User: The target is a bacterial protein annotated as a DNA polymerase beta subunit, possibly just one domain of it, and the binder is a nanobody.

Target sequence: MGTYKEVAIEMTTLSTNTISTASPLDIQRIVEICRHYGVAMVGLFGSQARGTANAQSDIDLLVRFAAPTSLLKAIALEQELETALGRHVDLLTEAALNPYLRANIISDLRVLYEAI

Starting nanobody: EVQLVESGGGVVQPGGSLRLSCVASRIGYRLDNVAWYRQTPGNQRDWLATILRSLPDAYADSVKGRFTVSRDNAKNTVYLQMNSLRPEDTALYYCRDLNYQYWGQGTLVTVSS

Here is the predicted structure of the unmutated complex.
């Protein structure tokens, strides 16, 4: 039997981490991270926006940056979102949309935050 | 044309509370994704909170823990409950329909110091 300290840490860690990975989508955290990266608008689309997502579904996000933004910064944003959410994130920018893809995405889009 | 109408603004003392309401001018117009903003003279409108149908709410750091958004679907009304008000919360408050970009004319909140 381990020490009291060891046992307490193991039980707390297992219980907390397991529950949090099954939790509903954390909109607050998505918005917080996006705002820190200078995002002027973030919207949810795909299965998450339609309400058909399951535990294995990607998180599909459309963003518009407030100012011209490097590819490296966009990749860093996507990686930080994935780390924070514990899920794969597919991050698209408005600048990367063609007319066909745009029409499909806009039909599902649920805007989470928009700066004015 | 659809207009949003804010109400519930007024004058309160620091530490006080107010509840703002947002309704649409057209009967039958459904408010799904609504955000609250505020504006002080000479500044752009600042985002405060977003309420979504069937998804969790989100808040700006400056109001998180003090402001709460909610809705009453039967009345097609969105609310902003403002607690622990501070003088810096003095502003014109707006709601906005994020699906169709409609705005209201605003309701004034004054927190006297």
């Amino acid at each position: 039997m381990g020490t009291y300290k060891e046992v307490a840490i193991e039980m707390t860690t297992l219980s907390t981490n397991t529950i949090s990975t099954a939790s509903p989508l954390d909109i607050q955290r998505i918005v917080e991270i996006c705002r820190h990266y200078g995002v002027a608008m973030v919207g949810l689309f795909g299965s998450q926006a339609r309400g058909t997502a399951n535990a294995q579904s990607d998180i599909d996000l459309l963003v518009r940056f407030a100012a011209p933004t490097s590819l490296l910064k966009a990749i860093a944003l996507e990686q930080e979102l994935e780390t924070a959410l514990g899920r794969h994130v597919d991050l698209l920018t408005e600048a990367a949309l063609n007319p066909y893809l745009r029409a499909n995405i806009i039909s599902d889009l649920r805007v989470l935050y928009e700066a004015i | 044309e659809v207009q949003l109408v804010e109400s519930g603004g007024g004058v309160v003392q620091p530490g006080g509370s107010l509840r703002l309401s947002c309704v649409a001018s057209r009967i039958g117009y459904r408010l799904d994704n609504v955000a609250w903003y505020r504006q002080t003279p000479g500044n752009q409108r600042d985002w405060l909170a977003t309420i979504l149908r069937s998804l969790p709410d989100a808040y700006a750091d400056s109001v998180k823990g003090r402001f709460t958004v909610s809705r009453d679907n039967a009345k097609n009304t969105v609310y902003l409950q403002m607690n622990s008000l501070r003088p810096e919360d003095t502003a014109l408050y707006y709601c906005r329909d994020l699906n169709y970009q409609y705005w209201g004319q605003g309701t004034l909140v004054t927190v006297s110091s």

Where does the nanobody sit?

Reply: It is modelled against a target strand running from Arg110 to Glu114, the nearby Ile116, and a helix carrying Ile27, Gln28, Val31, Glu32 and Arg35. Numbering is sequential along each chain, with no antibody scheme. Nothing here is measured; all structures and outcomes are computed predictions. Each round mutates the best design so far, called the template.

User: Round 1 is Thr50→Ile in CDR2. The binder's Thr50 rests against target Leu112 and hydrogen-bonds to its backbone. Is this likely to strengthen binding?

Reply: No, it probably weakens it greatly. The variant has no reliable predicted placement on the target. Isoleucine is bulkier and lacks the hydroxyl, and either difference could be responsible.

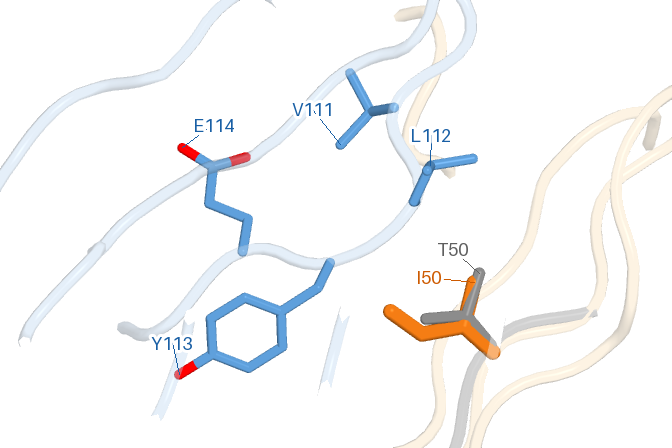
Thr50→Ile is overlaid on the template's pose, with the old side chain gray, the new one orange and target Val111 to Glu114 blue. In every panel, a dashed line is a polar contact in that particular model; some don't hold up in repeat predictions, and the text doesn't count them.

User: Round 2 is Arg96→Ile in CDR3, where the arginine forms a salt bridge with target Glu114. Does the variant show enhanced predicted affinity over the template?

Reply: No, sharply diminished, and no convincing complex emerges. A hydrocarbon side chain cannot pair with the glutamate, which probably explains the loss.

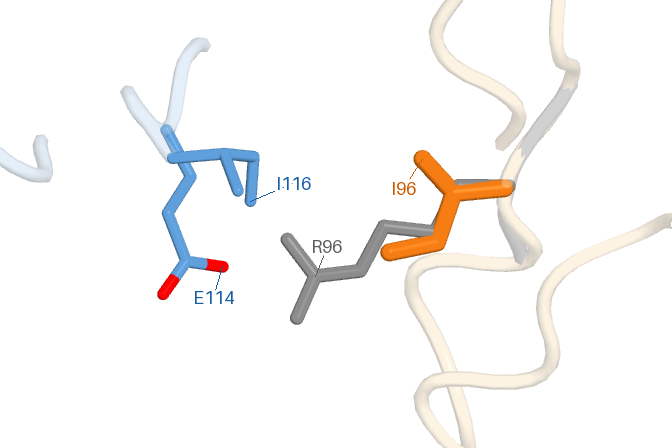
Arg96→Ile is overlaid on the template's pose beside target Glu114 and Ile116.

User: Round 3 is Leu55→Tyr in CDR2. The leucine lies against target Arg110. Is the variant predicted to be a stronger binder?

Reply: No, a much weaker one, with no dependable pose. The larger ring may not fit where the leucine sits.

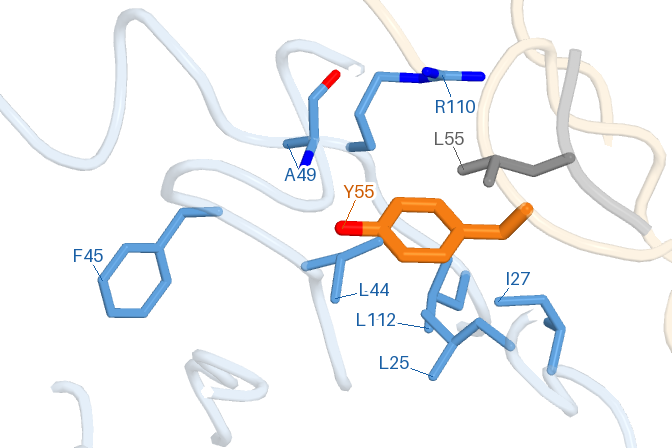
Leu55→Tyr is overlaid on the template's pose near target Leu25, Ile27, Leu44 and Arg110.

User: Round 4 is Arg96→Tyr, again replacing the binder's salt-bridge partner for target Glu114. Is it likely to strengthen binding?

Reply: No, it probably weakens it severely, and the nanobody's position becomes uncertain. Tyrosine can donate a hydrogen bond, yet it fails as isoleucine does, suggesting that the positive charge or reach of arginine matters.

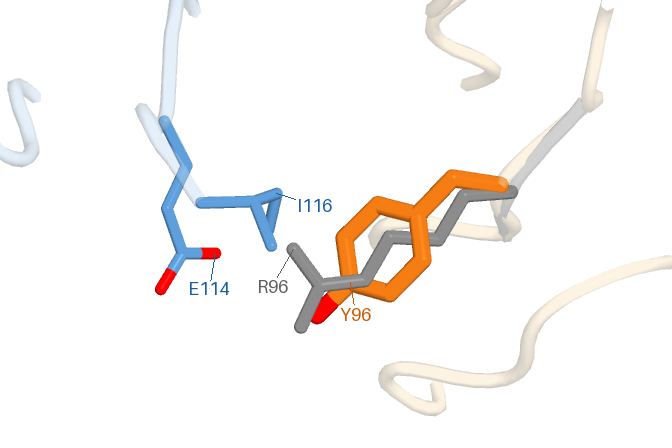
Arg96→Tyr is superimposed on the template's pose by target Glu114 and Ile116.

User: Round 5 is Ser54→Thr in CDR2. The serine has no consistent contact with the target. Is predicted affinity enhanced?

Reply: Yes, greatly, and this variant replaces the starting design as the template. Thr54 only grazes target Arg110, but elsewhere binder Asp32 gains a salt bridge to that arginine, and binder Asn33 gains a hydrogen bond to the backbone of target Val111. The benefit may be indirect, with the branched threonine steadying CDR2 and the neighbouring CDR1.

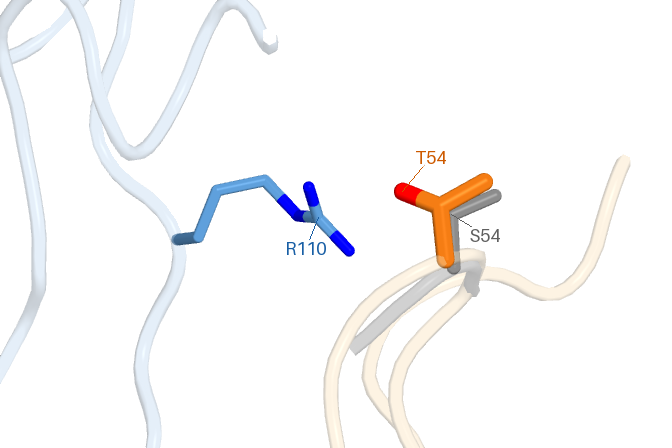
Ser54→Thr is shown with target Arg110.

User: Round 6 is Leu52→Phe in CDR2. The leucine nestles against target Ile27 and Leu112. Is this expected to be a stronger binder?

Reply: No, a weaker one. Phenylalanine touches the same residues, but binder Thr50 loses its packing against Leu112, binder Arg53 its backbone hydrogen bond to target Arg110, and binder Ala58 its contact with target Val31. The ring seems to wedge its neighbours away from the surface.

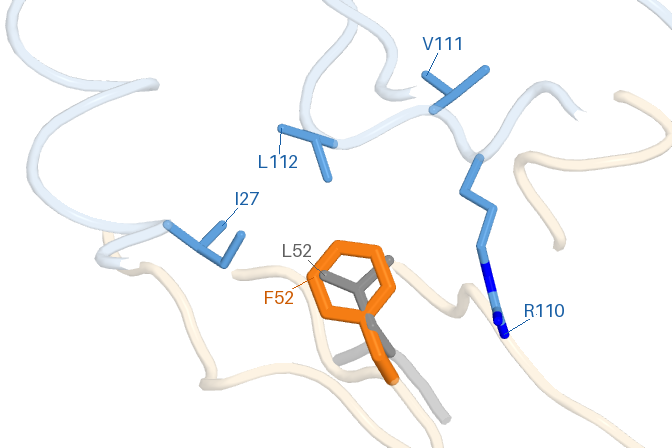
Leu52→Phe is shown among target Ile27, Arg110, Val111 and Leu112.

User: Round 7 is Thr50→Val, at the binder residue that touches target Leu112 and bonds to its backbone. Is it likely to strengthen binding?

Reply: No, it probably weakens it greatly, leaving no trustworthy pose. Valine has nearly the shape of threonine, with a methyl in place of the hydroxyl, so this points to the hydrogen bond more than to size.

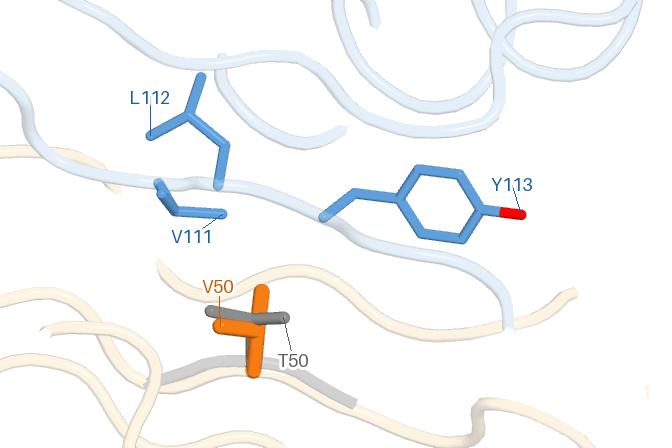
Thr50→Val is overlaid on the template's pose along target Val111, Leu112 and Tyr113.

User: Round 8 is Pro56→Ala/Leu98→Glu. In CDR2, Pro56 contacts target Ile27, and in CDR3, Leu98 contacts target Val111. Does the pair enhance predicted affinity?

Reply: No, it is much diminished, and the nanobody docks differently. Ala56 has no stable contact, while Glu98 merely brushes target Leu92, Leu97, Asn98 and Leu101. Giving up hydrophobic contacts on both helix and strand may dislodge the binder, though neither mutation can be blamed alone.

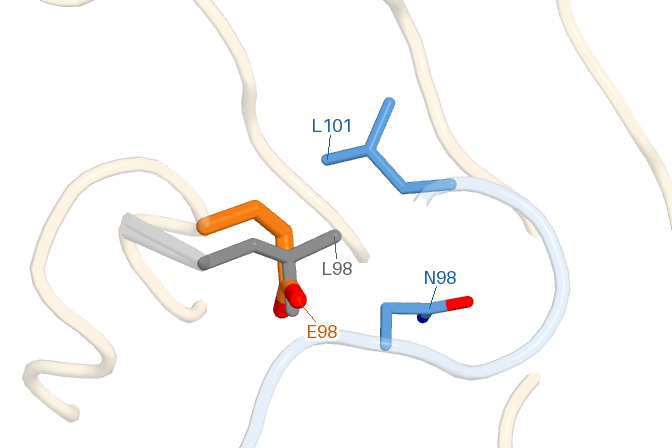
Leu98→Glu is shown near target Asn98 and Leu101, with the old binder laid onto the new pose.

User: Round 9 is Tyr59→Leu/Leu98→Arg. The backbone of Tyr59 in CDR2 hydrogen-bonds to target Gln28, and binder Leu98 leans on target Val111. Is the variant a stronger binder in the prediction?

Reply: No, a far weaker one. Leu59 keeps the backbone bond, Arg98 still touches Val111 and adds a salt bridge to target Glu114, and binder Lys64 now lies against Gln28. However, binder Asn33 loses its hydrogen bond to target Arg110, and binder Leu52 comes away from target Ile27 and Leu112. Those losses apparently outweigh the new salt bridge, whichever mutation causes them.

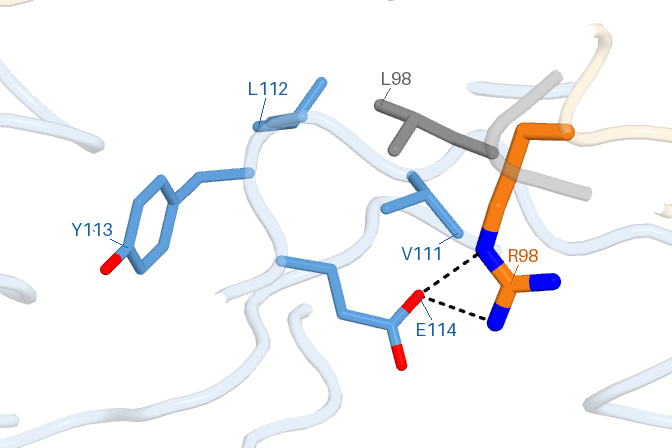
Leu98→Arg is shown beside target Val111 to Glu114.

User: Round 10 is Thr50→Ala, putting a small side chain where the binder's threonine meets target Leu112 and its backbone. Is that likely to strengthen binding?

Reply: No, it probably weakens it drastically, and the complex cannot be placed with confidence. Larger, similar and smaller replacements all fail, and the missing hydroxyl is the likely common cause.

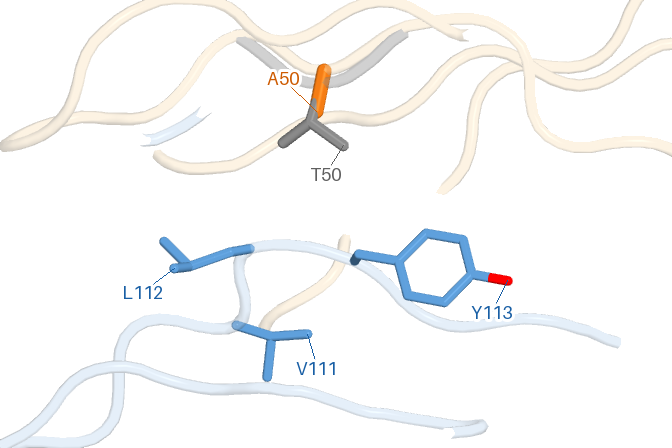
Thr50→Ala is superimposed on the template's pose by target Val111, Leu112 and Tyr113.

User: Round 11 is Leu55→Ser. In the current template, this binder leucine only skims target Leu44 and Arg110. Is computed affinity enhanced?

Reply: No, greatly diminished, with no reliable pose. Such light contacts do not explain so large an effect. Since tyrosine also fails here, leucine's size and nonpolar character may help shape the loop.

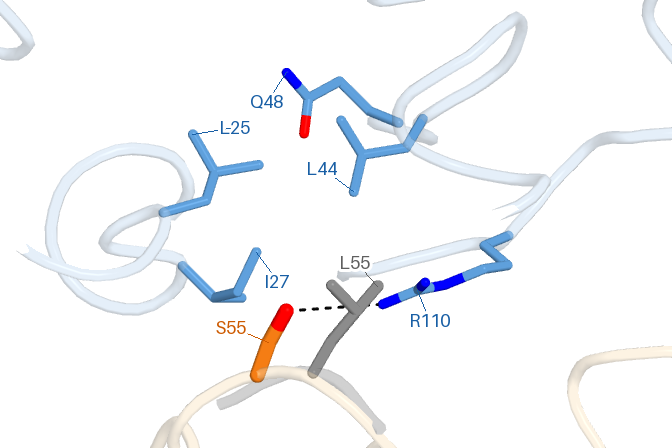
Leu55→Ser is shown with target Leu25, Ile27, Leu44, Gln48 and Arg110.

User: Round 12 is Leu98→Ile, at the binder's contact with target Val111. Is this predicted to be a stronger binder?

Reply: Yes, stronger, and it becomes the template. Ile98 keeps Val111 and also reaches target Tyr113, although the Asp32 salt bridge and Asn33 hydrogen bond that the binder gains in round 5 disappear. Branching closer to the backbone seems to suit this hydrophobic patch, where alternating strand residues point the same way.

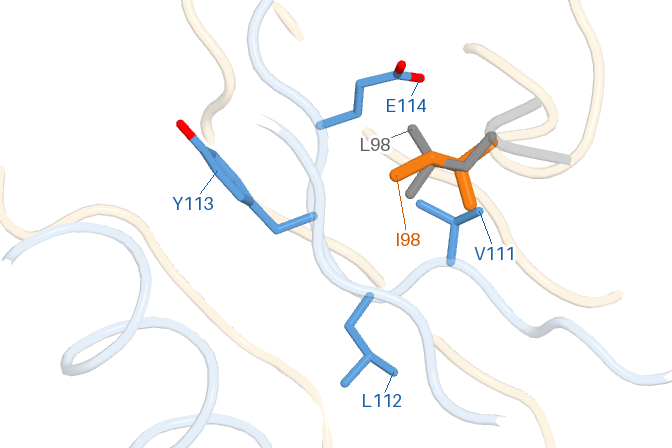
Leu98→Ile is shown beside target Val111 to Glu114.

User: Round 13 is Ile98→Leu/Tyr100→Asp, both in CDR3. Ile98 covers target Val111 and Tyr113, while Tyr100 makes no lasting target contact. Is the pair likely to strengthen binding?

Reply: No, it probably weakens it greatly, and no credible pose remains. The previous template docks with Leu98 and differs from this variant only at position 100, which implicates Tyr100→Asp. The contacts do not say why; the tyrosine may support the loop, or the new charge may be unwelcome.

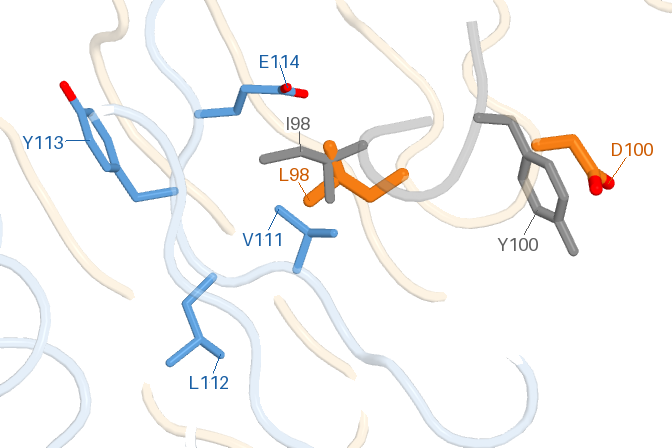
Ile98→Leu/Tyr100→Asp is overlaid on the template's pose along target Val111 to Glu114.

User: Round 14 is Asn33→Asp/Asp57→Ser. Asn33 in CDR1 hydrogen-bonds to target Arg110, and Asp57 in CDR2 grazes target Ile27 and Gln28. Does this variant show enhanced predicted affinity?

Reply: Yes, enhanced, and both mutations enter the template. Asp33 forms a salt bridge with Arg110, Ser57 keeps the same faint contacts, and binder Asn99 loses a hydrogen bond to the backbone of target Leu109. Adding a complementary charge with little change in shape is a plausible reason, but neither mutation is tested alone.

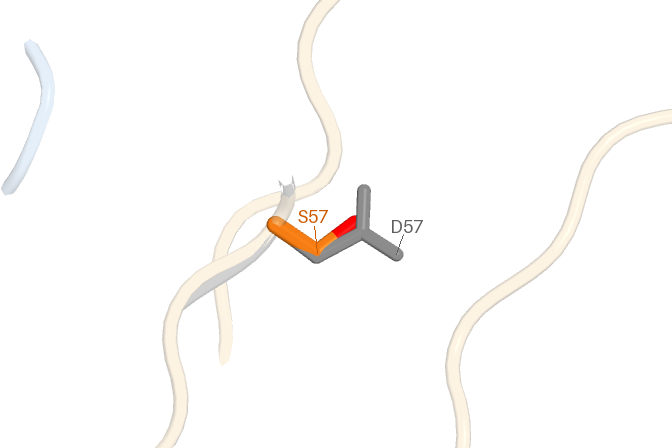
Asp57→Ser is shown, with no target residue close enough to be drawn.

User: Round 15 is Ser57→Leu. The binder's serine makes only glancing contact with target Ile27 and Gln28. Is the variant expected to bind more strongly?

Reply: No, far more weakly. Leucine touches the same residues just as lightly, so the contacts offer no explanation. Aspartate and serine are both tolerated, hinting that this position prefers something small and polar.

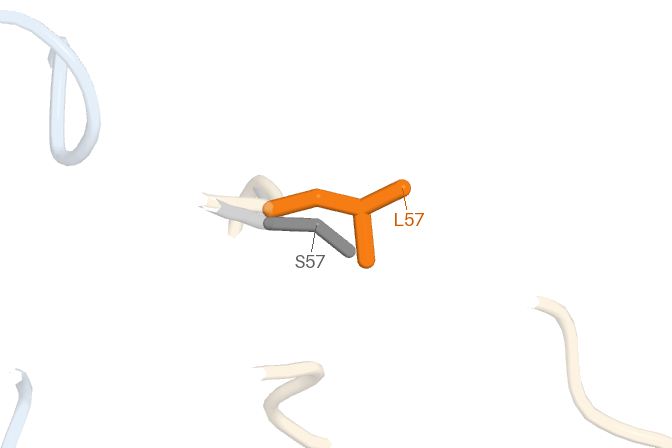
Ser57→Leu is shown, with no target residue near enough to appear.

User: Round 16 is Ala58→Asn in CDR2. The alanine now sits against target Ile27, Gln28 and Val31. Is the mutation likely to strengthen binding?

Reply: No, it probably weakens it severely, and the pose becomes unreliable. A methyl group seems to fit snugly against this largely hydrophobic part of the helix, leaving little room for a polar amide.

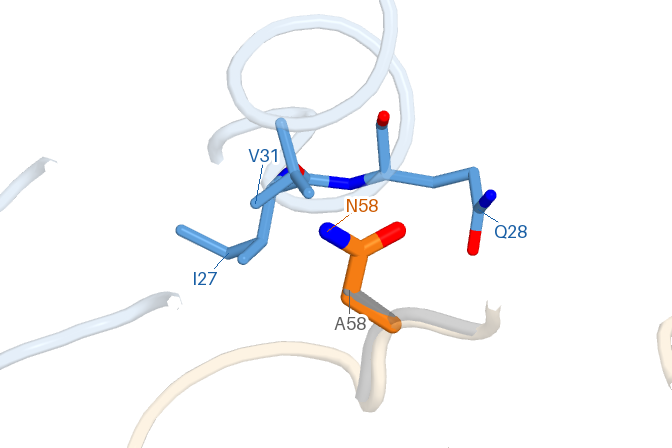
Ala58→Asn is overlaid on the template's pose against target Ile27, Gln28 and Val31.

User: Round 17 is Asp33→Met, at the binder's salt bridge with target Arg110. Is predicted affinity enhanced over the template?

Reply: No, greatly diminished, with no well-defined complex. Methionine offers neither aspartate's charge nor asparagine's hydrogen-bonding oxygen, so the arginine probably needs a polar partner here.

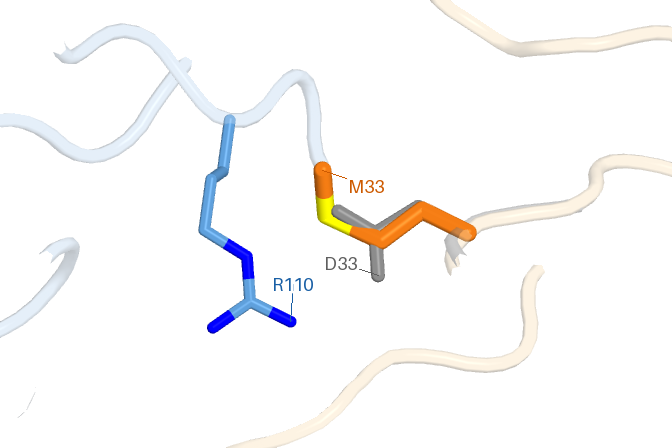
Asp33→Met is superimposed on the template's pose next to target Arg110.

User: Round 18 is Leu52→Pro, where the binder's leucine contacts target Ile27 and Leu112. Is this predicted to be a stronger binder?

Reply: No, a much weaker one. Proline only brushes target Val111 and Leu112. Binder Asp32 and Asp33 gain contacts along the strand, but binder Arg53 and Asn99 lose their hydrogen bonds to target Arg110 and Val111, and binder Ile98 leaves target Tyr113. Proline probably underfills the space and distorts the backbone, whereas phenylalanine seems to overfill it.

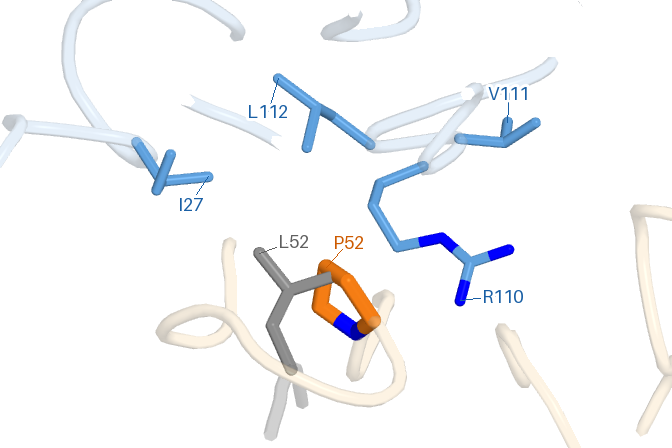
Leu52→Pro is shown among target Ile27, Arg110, Val111 and Leu112.

User: Which design is best overall?

Reply: The round 14 template, carrying Asn33→Asp/Ser54→Thr/Asp57→Ser/Leu98→Ile. It is predicted to be far better than the start, and its interface is modelled with confidence.

Final sequence: EVQLVESGGGVVQPGGSLRLSCVASRIGYRLDDVAWYRQTPGNQRDWLATILRTLPSAYADSVKGRFTVSRDNAKNTVYLQMNSLRPEDTALYYCRDINYQYWGQGTLVTVSS

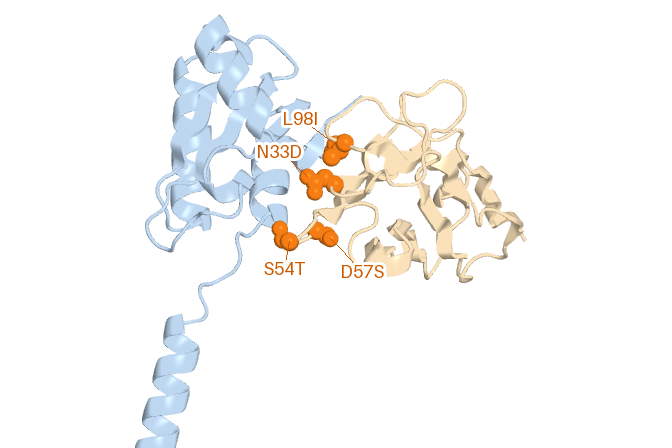
The whole final complex is shown with the target pale blue, the binder pale orange and the side chains that differ from the start as orange spheres.

User: What does this target want from a binder?

Reply: Along the target strand, the predictions favor complementary charges at both ends: binder Asp33 for target Arg110, and binder Arg96 for target Glu114. Between them, they favor the hydroxyl of binder Thr50 for the backbone of target Leu112, and binder Ile98 over target Val111 and Tyr113. Binder Tyr37, Arg53 and Asn99 add hydrogen bonds to the same strand.

Toward the helix, they favor closely sized nonpolar side chains: binder Leu52 against target Ile27 and Leu112, and a small Ala58 against target Ile27, Gln28 and Val31. Within CDR2, they also favor Thr54, Leu55 and a small polar residue at 57, despite slight contact. The framework contributes Trp47 against target Val31, Arg35 and Tyr113, Lys64 paired with target Glu32, and Tyr37, Arg45 and Trp103 around target Ile116, though no round tests these.

The predictions argue against removing the binder's hydroxyl at 50, its charge at 96 or its polar group at 33, against adding bulk at 52, 55, 57 or 58, and against assuming that a residue without target contacts, such as Tyr100, is free to change. They favor modest changes in shape or charge that keep the core contacts in place.